The target is putative lipoxygenase 5 (PLAT domain) from Oryza sativa subsp. japonica.

Target sequence: ARAVVTVRRRRKEDAKDRFAEQLDALADRVGRSVLLELVSTETDPRKGTPKKSKPSALVGWFDKKDVKAERVVYTAEFAVDAGFGEPGAVTVLNRHQREFYIESIVVEGFPTGPAHFTCNSWVQPTRVSRDRRVFFS

Starting minibinder sequence: SRRRLARELAREVERILDRLRSDSPEERRRARKAFKKFLKRYERTFPAVKQARGYLNLAGMTDQDDLMQLARFVLRKLRRQ

Predicted starting complex, target first:
Amino acid sequence: ARAVVTVRRRRKEDAKDRFAEQLDALADRVGRSVLLELVSTETDPRKGTPKKSKPSALVGWFDKKDVKAERVVYTAEFAVDAGFGEPGAVTVLNRHQREFYIESIVVEGFPTGPAHFTCNSWVQPTRVSRDRRVFFS
Amino acid sequence: SRRRLARELAREVERILDRLRSDSPEERRRARKAFKKFLKRYERTFPAVKQARGYLNLAGMTDQDDLMQLARFVLRKLRRQ
């Protein structure tokens, strides 16, 4: 399964932004990046809580991009077992130094087809807010 | 009827959403409490409400924006009953 994340391109940069990018690039090398979890629509009847996937990191965050594009697309791959069910929510944890704006998330690779999550939200870094952002289908 | 109940509950969720958008921190806090009570009260009546109740503790659902998105999810599902 795969999450396709559309992020609004940032337009302004300053010295603080460049430093933050260097720290974030280092964090990505050690797996401290933007992490997603898929959350099932199905509840474990014994526990009463929904199943969650293992966290997966967005890839391509620092790859070369079209400098004129207003949107940038990133992906995360998930290995979920047959008993997971269908994705009903997606969590996002921003371990980078800077906030970013998510427009949408589309989760592909489930039998029922793509699941769409409208986000249109800023995602704060964990140093600012330790709570994950949660988006629903 | 079940469809009439869904419409009545959707209006209740709409009112909760309005209160969640209040400029008053105290009103927002009361609205969050009302929404959680709503979910508990009606979770056995509609599958979508039970689903929302299960999501309530995800990622420490204390973020105002996340709770509003959950309320919009519930509203959307109730309107489609």

Every structure and binding outcome described here is predicted by computation, and none has been measured.

The first design makes the substitution Tyr55Trp in helix 3 of the binder and is expected to be a weaker binder than its parent, the starting sequence. Tyr55 lies against target Val39, Pro50, Gly88, Ala89 and Phe136. With tryptophan there is no reliable model of the complex, so a poor fit of the larger ring is only a guess. Tyr55 stays.

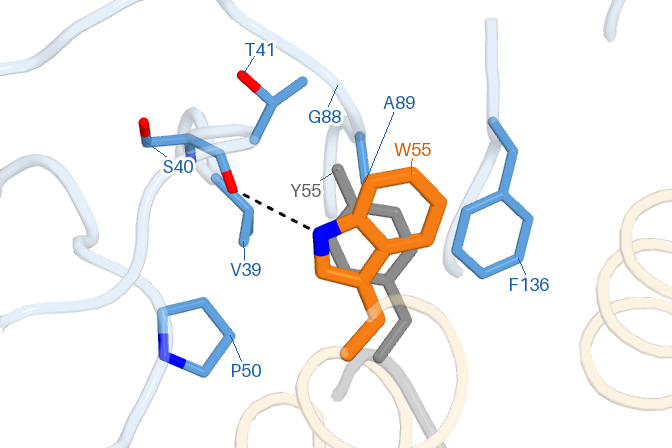
Tyr55Trp near target Val39, Pro50 and Phe136, with the old side chain gray, the new one orange and target residues blue. The close-ups each come from a single predicted structure, whose polar contacts are dashed; only those that persist from model to model count as bonds in the text.

Ala59Tyr, also in helix 3, leaves predicted affinity about the same. The alanine only grazes target Val134, and the tyrosine design cannot be placed on the target with confidence, so contacts offer no explanation. The parent is kept.

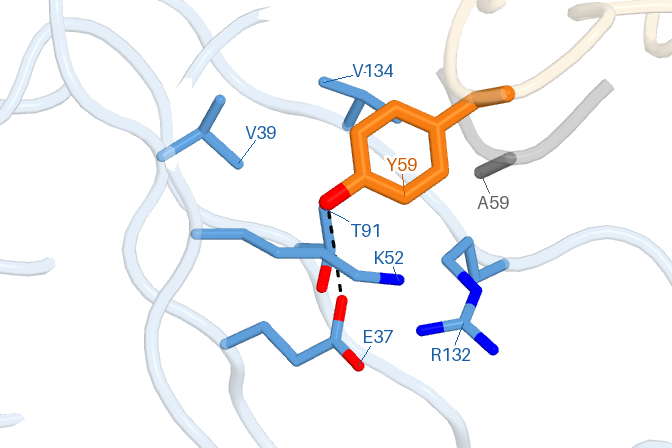
Ala59Tyr with target Val39, Thr91 and Val134.

With Ala59Leu, predicted affinity increases greatly. Leucine reaches target Val39, Thr91 and Val134, all on strands. Nearby, binder Leu58 gains target Thr49 and Pro50, and binder Gln51 meets target Thr41. A medium-sized aliphatic side chain probably fills space that alanine leaves empty and that may not suit a rigid tyrosine ring. This design becomes the parent.

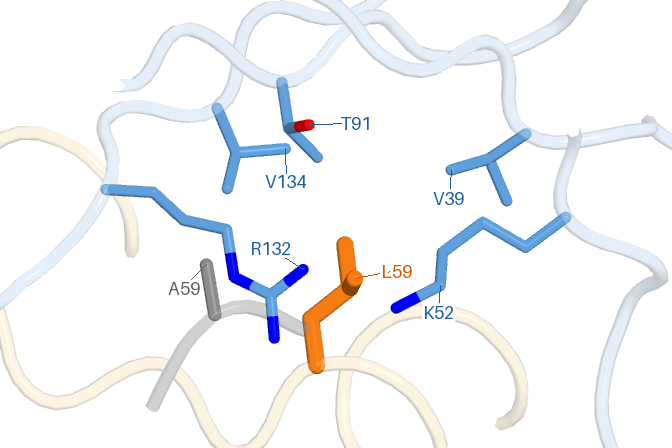
Ala59Leu with target Val39, Thr91 and Val134.

Glu8Arg reverses a charge in helix 1, with little effect on predicted affinity. Neither residue makes lasting contact with the target. Elsewhere, binder Leu59 gains target Arg132, and binder Thr62 moves its hydrogen bond from target Asp131 to Arg130, to no apparent advantage. Glu8 remains.

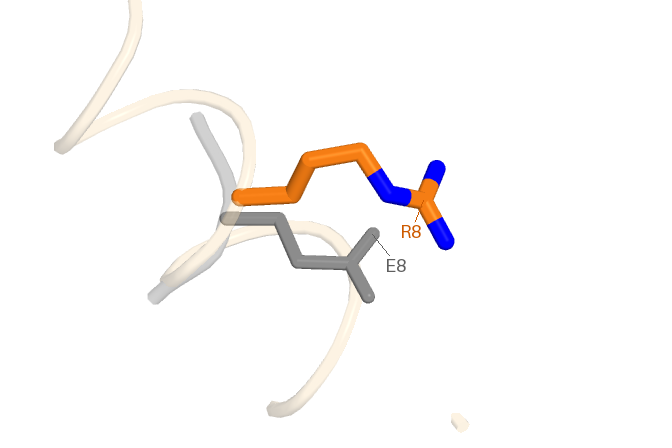
Glu8Arg, with no target residue near enough to draw.

Asp66Tyr, in helix 4, is expected to reduce affinity slightly. Aspartate forms a salt bridge with target Arg133 and a hydrogen bond to the backbone of target Val134. Tyrosine gives up both and rests against target Val134 and Phe136, while binder Leu59 loses target Val39 and Thr91. The ring's packing seems not quite to repay these losses, and the substitution is dropped.

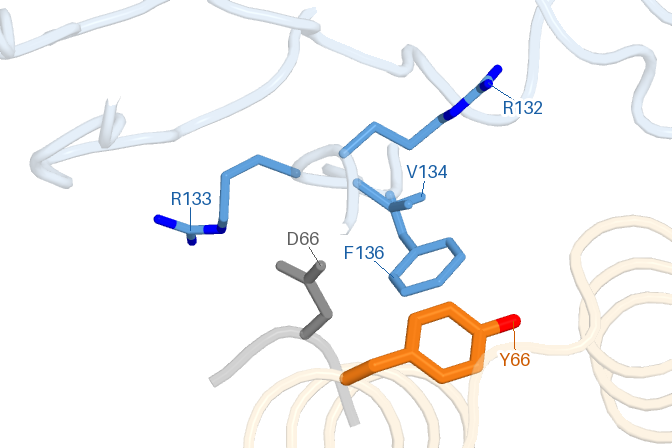
Asp66Tyr beside target Arg133, Val134 and Phe136.

Met61Trp, in the loop between helices 3 and 4, gives a poorer predicted binder. Methionine sits on target Val134 and Phe136, whereas tryptophan merely brushes target Asp131. Binder Leu59 also loses target Val39 and Thr91, and binder Thr62 loses its hydrogen bond, suggesting that the bulky indole unsettles its neighbours. The parent keeps Met61.

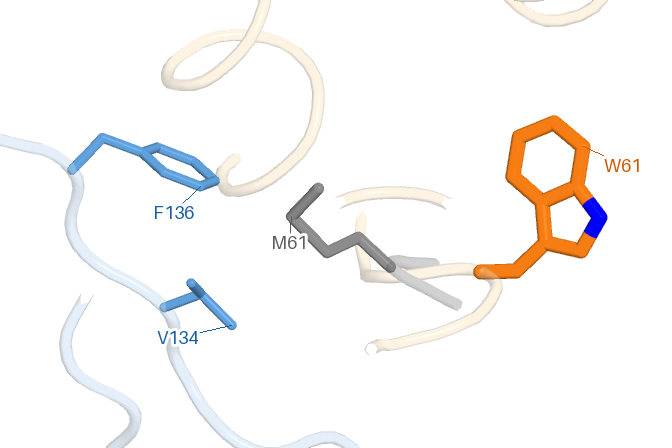
Met61Trp with target Val134 and Phe136.

Asp66Asn is expected to enhance affinity. The salt bridge to target Arg133 gives way to a hydrogen bond, and asparagine bonds to the target backbone at Arg132 as well as Val134. An amide can both donate and accept hydrogen bonds, which probably suits this exposed backbone better than a carboxylate or a tyrosine ring does. Asn66 joins Leu59 in the parent.

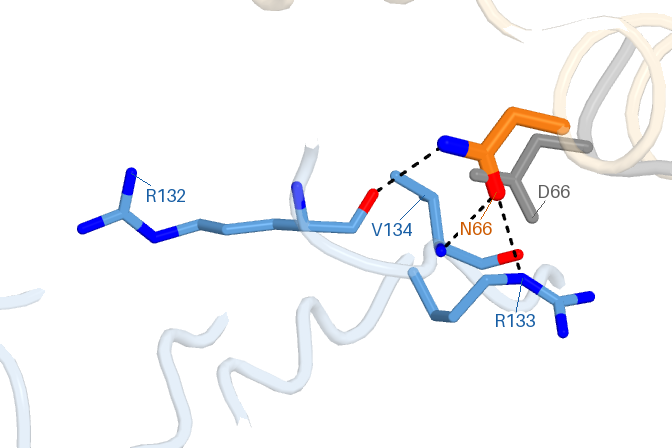
Asp66Asn alongside target Arg132, Arg133 and Val134.

Predicted affinity decreases with Gln69Val in helix 4. Glutamine touches target Phe135 and Phe136, but valine reaches only Phe136, and binder Leu58 slips off target Val39. The short, branched side chain may fare poorly because it gives up contact without offering a polar group in return. It is not carried forward.

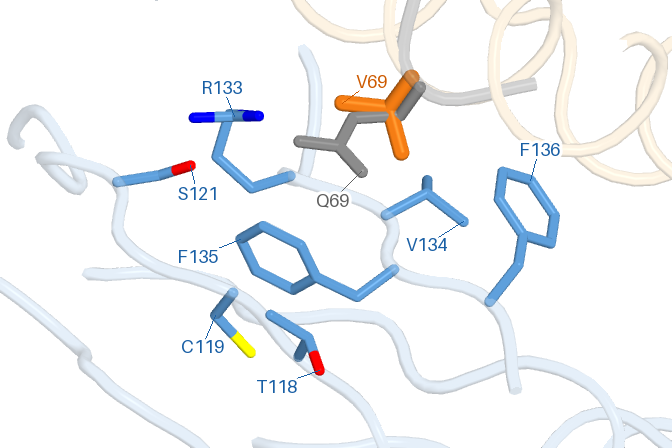
Gln69Val near target Val134, Phe135 and Phe136.

Asn57Ser, in helix 3, is expected to bind about as well as the parent. Either residue only skims target Thr49, which suggests a peripheral position. Binder Tyr55 loses target Ala89 at no evident cost. Asn57 is retained.

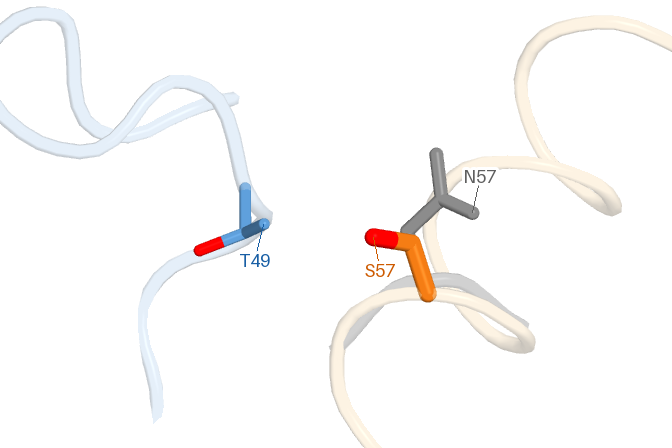
Asn57Ser next to target Thr49.

Leu58Tyr, in helix 3, makes a far poorer predicted binder. Tyrosine keeps leucine's contacts with target Thr49, Pro50 and Lys52 and adds a hydrogen bond to the Pro50 backbone, but it loses target Val39. Binder Tyr55 also comes away from target Val39, Pro50 and Gly88. The larger ring probably displaces this neighbour, costing much more than the new bond returns. Leu58 stays.

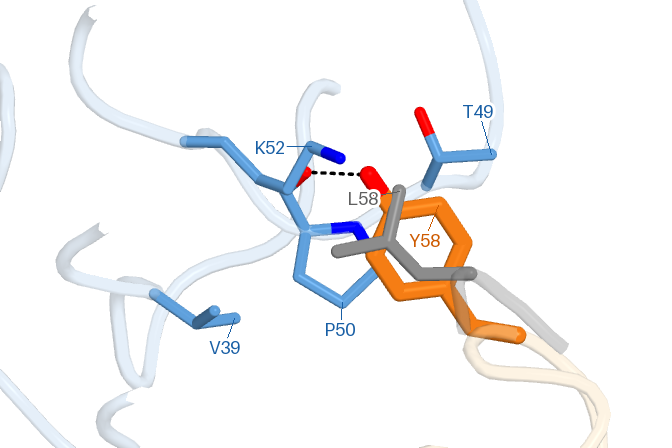
Leu58Tyr among target Val39, Thr49, Pro50 and Lys52.

For Met61Tyr, predicted affinity is lower. Tyrosine still contacts target Val134 and Phe136, but binder Tyr55, Leu59 and Gln69 lose target Ala89, Thr91 and Phe135, respectively. As with tryptophan, a rigid ring appears to disturb the surrounding fit that flexible methionine allows. The parent is unchanged.

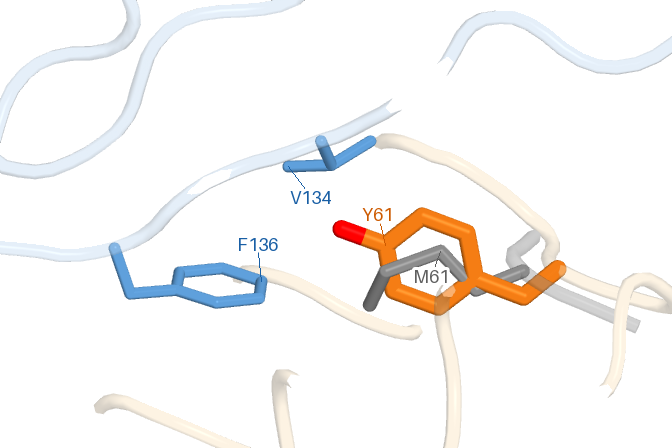
Met61Tyr with target Val134 and Phe136.

Arg76Met, in helix 4, makes no clear difference to predicted affinity. Arginine hydrogen bonds to the backbone of target Ser137, whereas methionine finds no consistent partner. That bond, at the very end of the target sequence, seems to contribute little. Arg76 is kept.

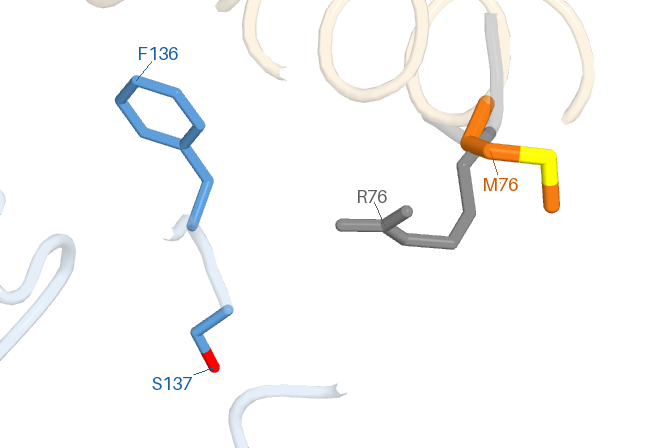
Arg76Met near target Phe136 and Ser137.

Leu70Glu, in the same helix, holds predicted affinity roughly level. Glutamate touches target Phe136 as leucine does, perhaps through its methylene groups. Binder Leu58 loses target Val39 and Thr49, while binder Gln69 gains a hydrogen bond to the backbone of target Cys119, and these changes may offset each other. Leu70 remains.

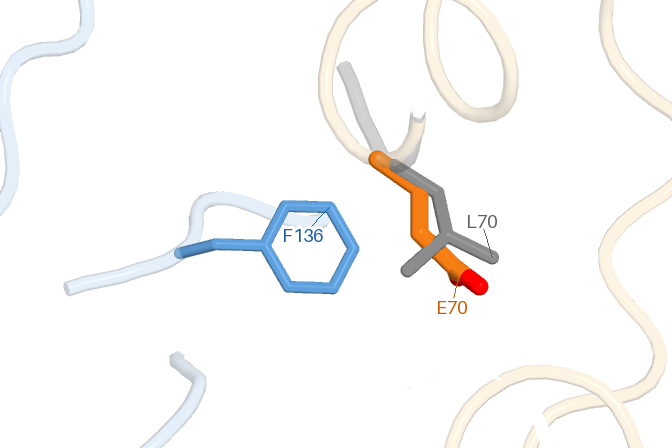
Leu70Glu beside target Phe136.

The Gln69Asn design is expected to be a stronger binder. Like valine, asparagine contacts target Phe136 without Phe135, but it also hydrogen bonds to the backbone of target Val134. Being one methylene shorter than glutamine probably positions its amide for that bond, which valine's side chain cannot make. The parent now carries Leu59, Asn66 and Asn69.

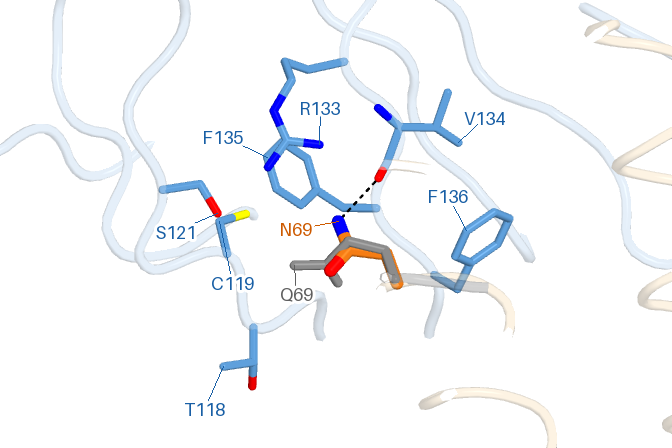
Gln69Asn near target Val134, Phe135 and Phe136.

Leu58Met is expected to reduce affinity. Methionine retains target Thr49, Pro50 and Lys52 but, like tyrosine, misses Val39. Binder Leu59 loses target Thr91, binder Met61 loses target Val134, and binder Asn66 loses its hydrogen bond to target Arg133, although binder Asp65 gains a salt bridge to that arginine. Leucine's compact, branched shape may help seat the wider interface, and it stays.

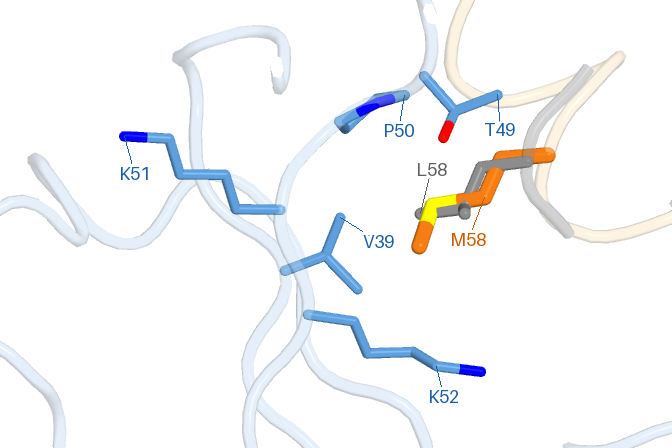
Leu58Met among target Val39, Thr49, Pro50 and Lys52.

With Tyr55Met, predicted affinity is lower than the parent's. Methionine covers target Gly88, Ala89 and Phe136 but not Val39 or Pro50, and binder Leu58 also loses Val39. Tyrosine's ring seems the best size for this patch, with methionine too slender and tryptophan possibly too large. The substitution is set aside.

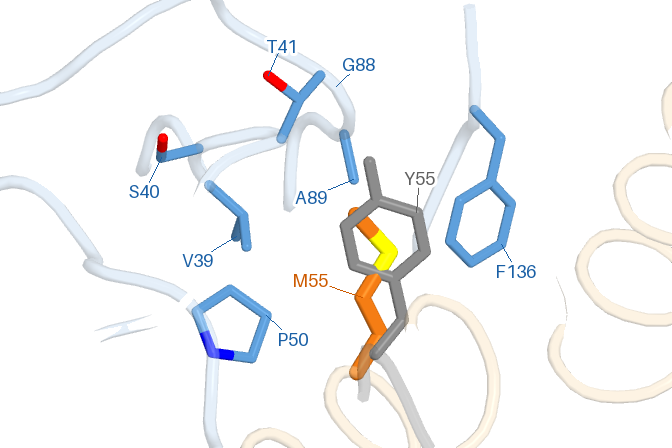
Tyr55Met with target Val39, Pro50, Gly88, Ala89 and Phe136.

The best design overall combines Ala59Leu, Asp66Asn and Gln69Asn. Its predicted affinity is far higher than that of the starting design, and its interface is modelled with confidence.

Final sequence: SRRRLARELAREVERILDRLRSDSPEERRRARKAFKKFLKRYERTFPAVKQARGYLNLLGMTDQDNLMNLARFVLRKLRRQ

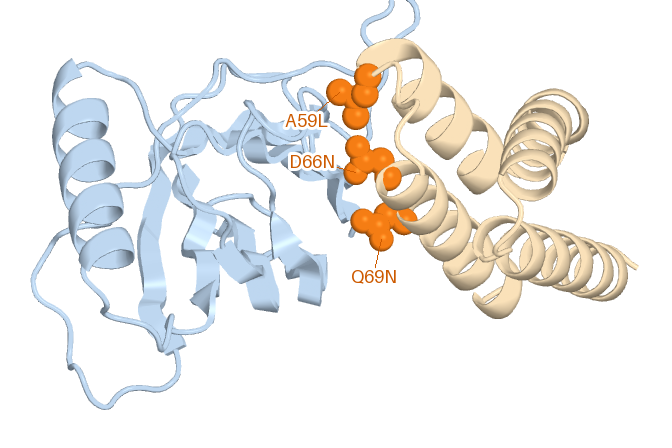
The final complex, with the target pale blue, the binder pale orange and the side chains from Ala59Leu, Asp66Asn and Gln69Asn as orange spheres.

Against this target, the predictions favor closely fitted, mostly nonpolar side chains on binder helix 3 and the following loop: tyrosine at 55, leucine at 58 and 59, and methionine at 61. Together these cover target Val39, Pro50, Thr91, Val134 and Phe136. On helix 4, they favor short, neutral amides at 66 and 69 that hydrogen bond to the target backbone at Arg132 and Val134. Binder Leu70 and Phe73 also lie against target Phe136, though position 70 tolerates glutamate and position 73 is untested. The substitutions tried at binder positions 8, 57 and 76 matter little.

The predictions argue against aromatic rings at binder positions 58 and 61 and, more mildly, at 66. They also disfavor tryptophan at 55, methionine at 55 or 58, and valine at 69. A new contact is best judged together with its effect on neighbouring residues, since an added hydrogen bond or salt bridge can accompany lower predicted affinity when the surrounding packing is lost.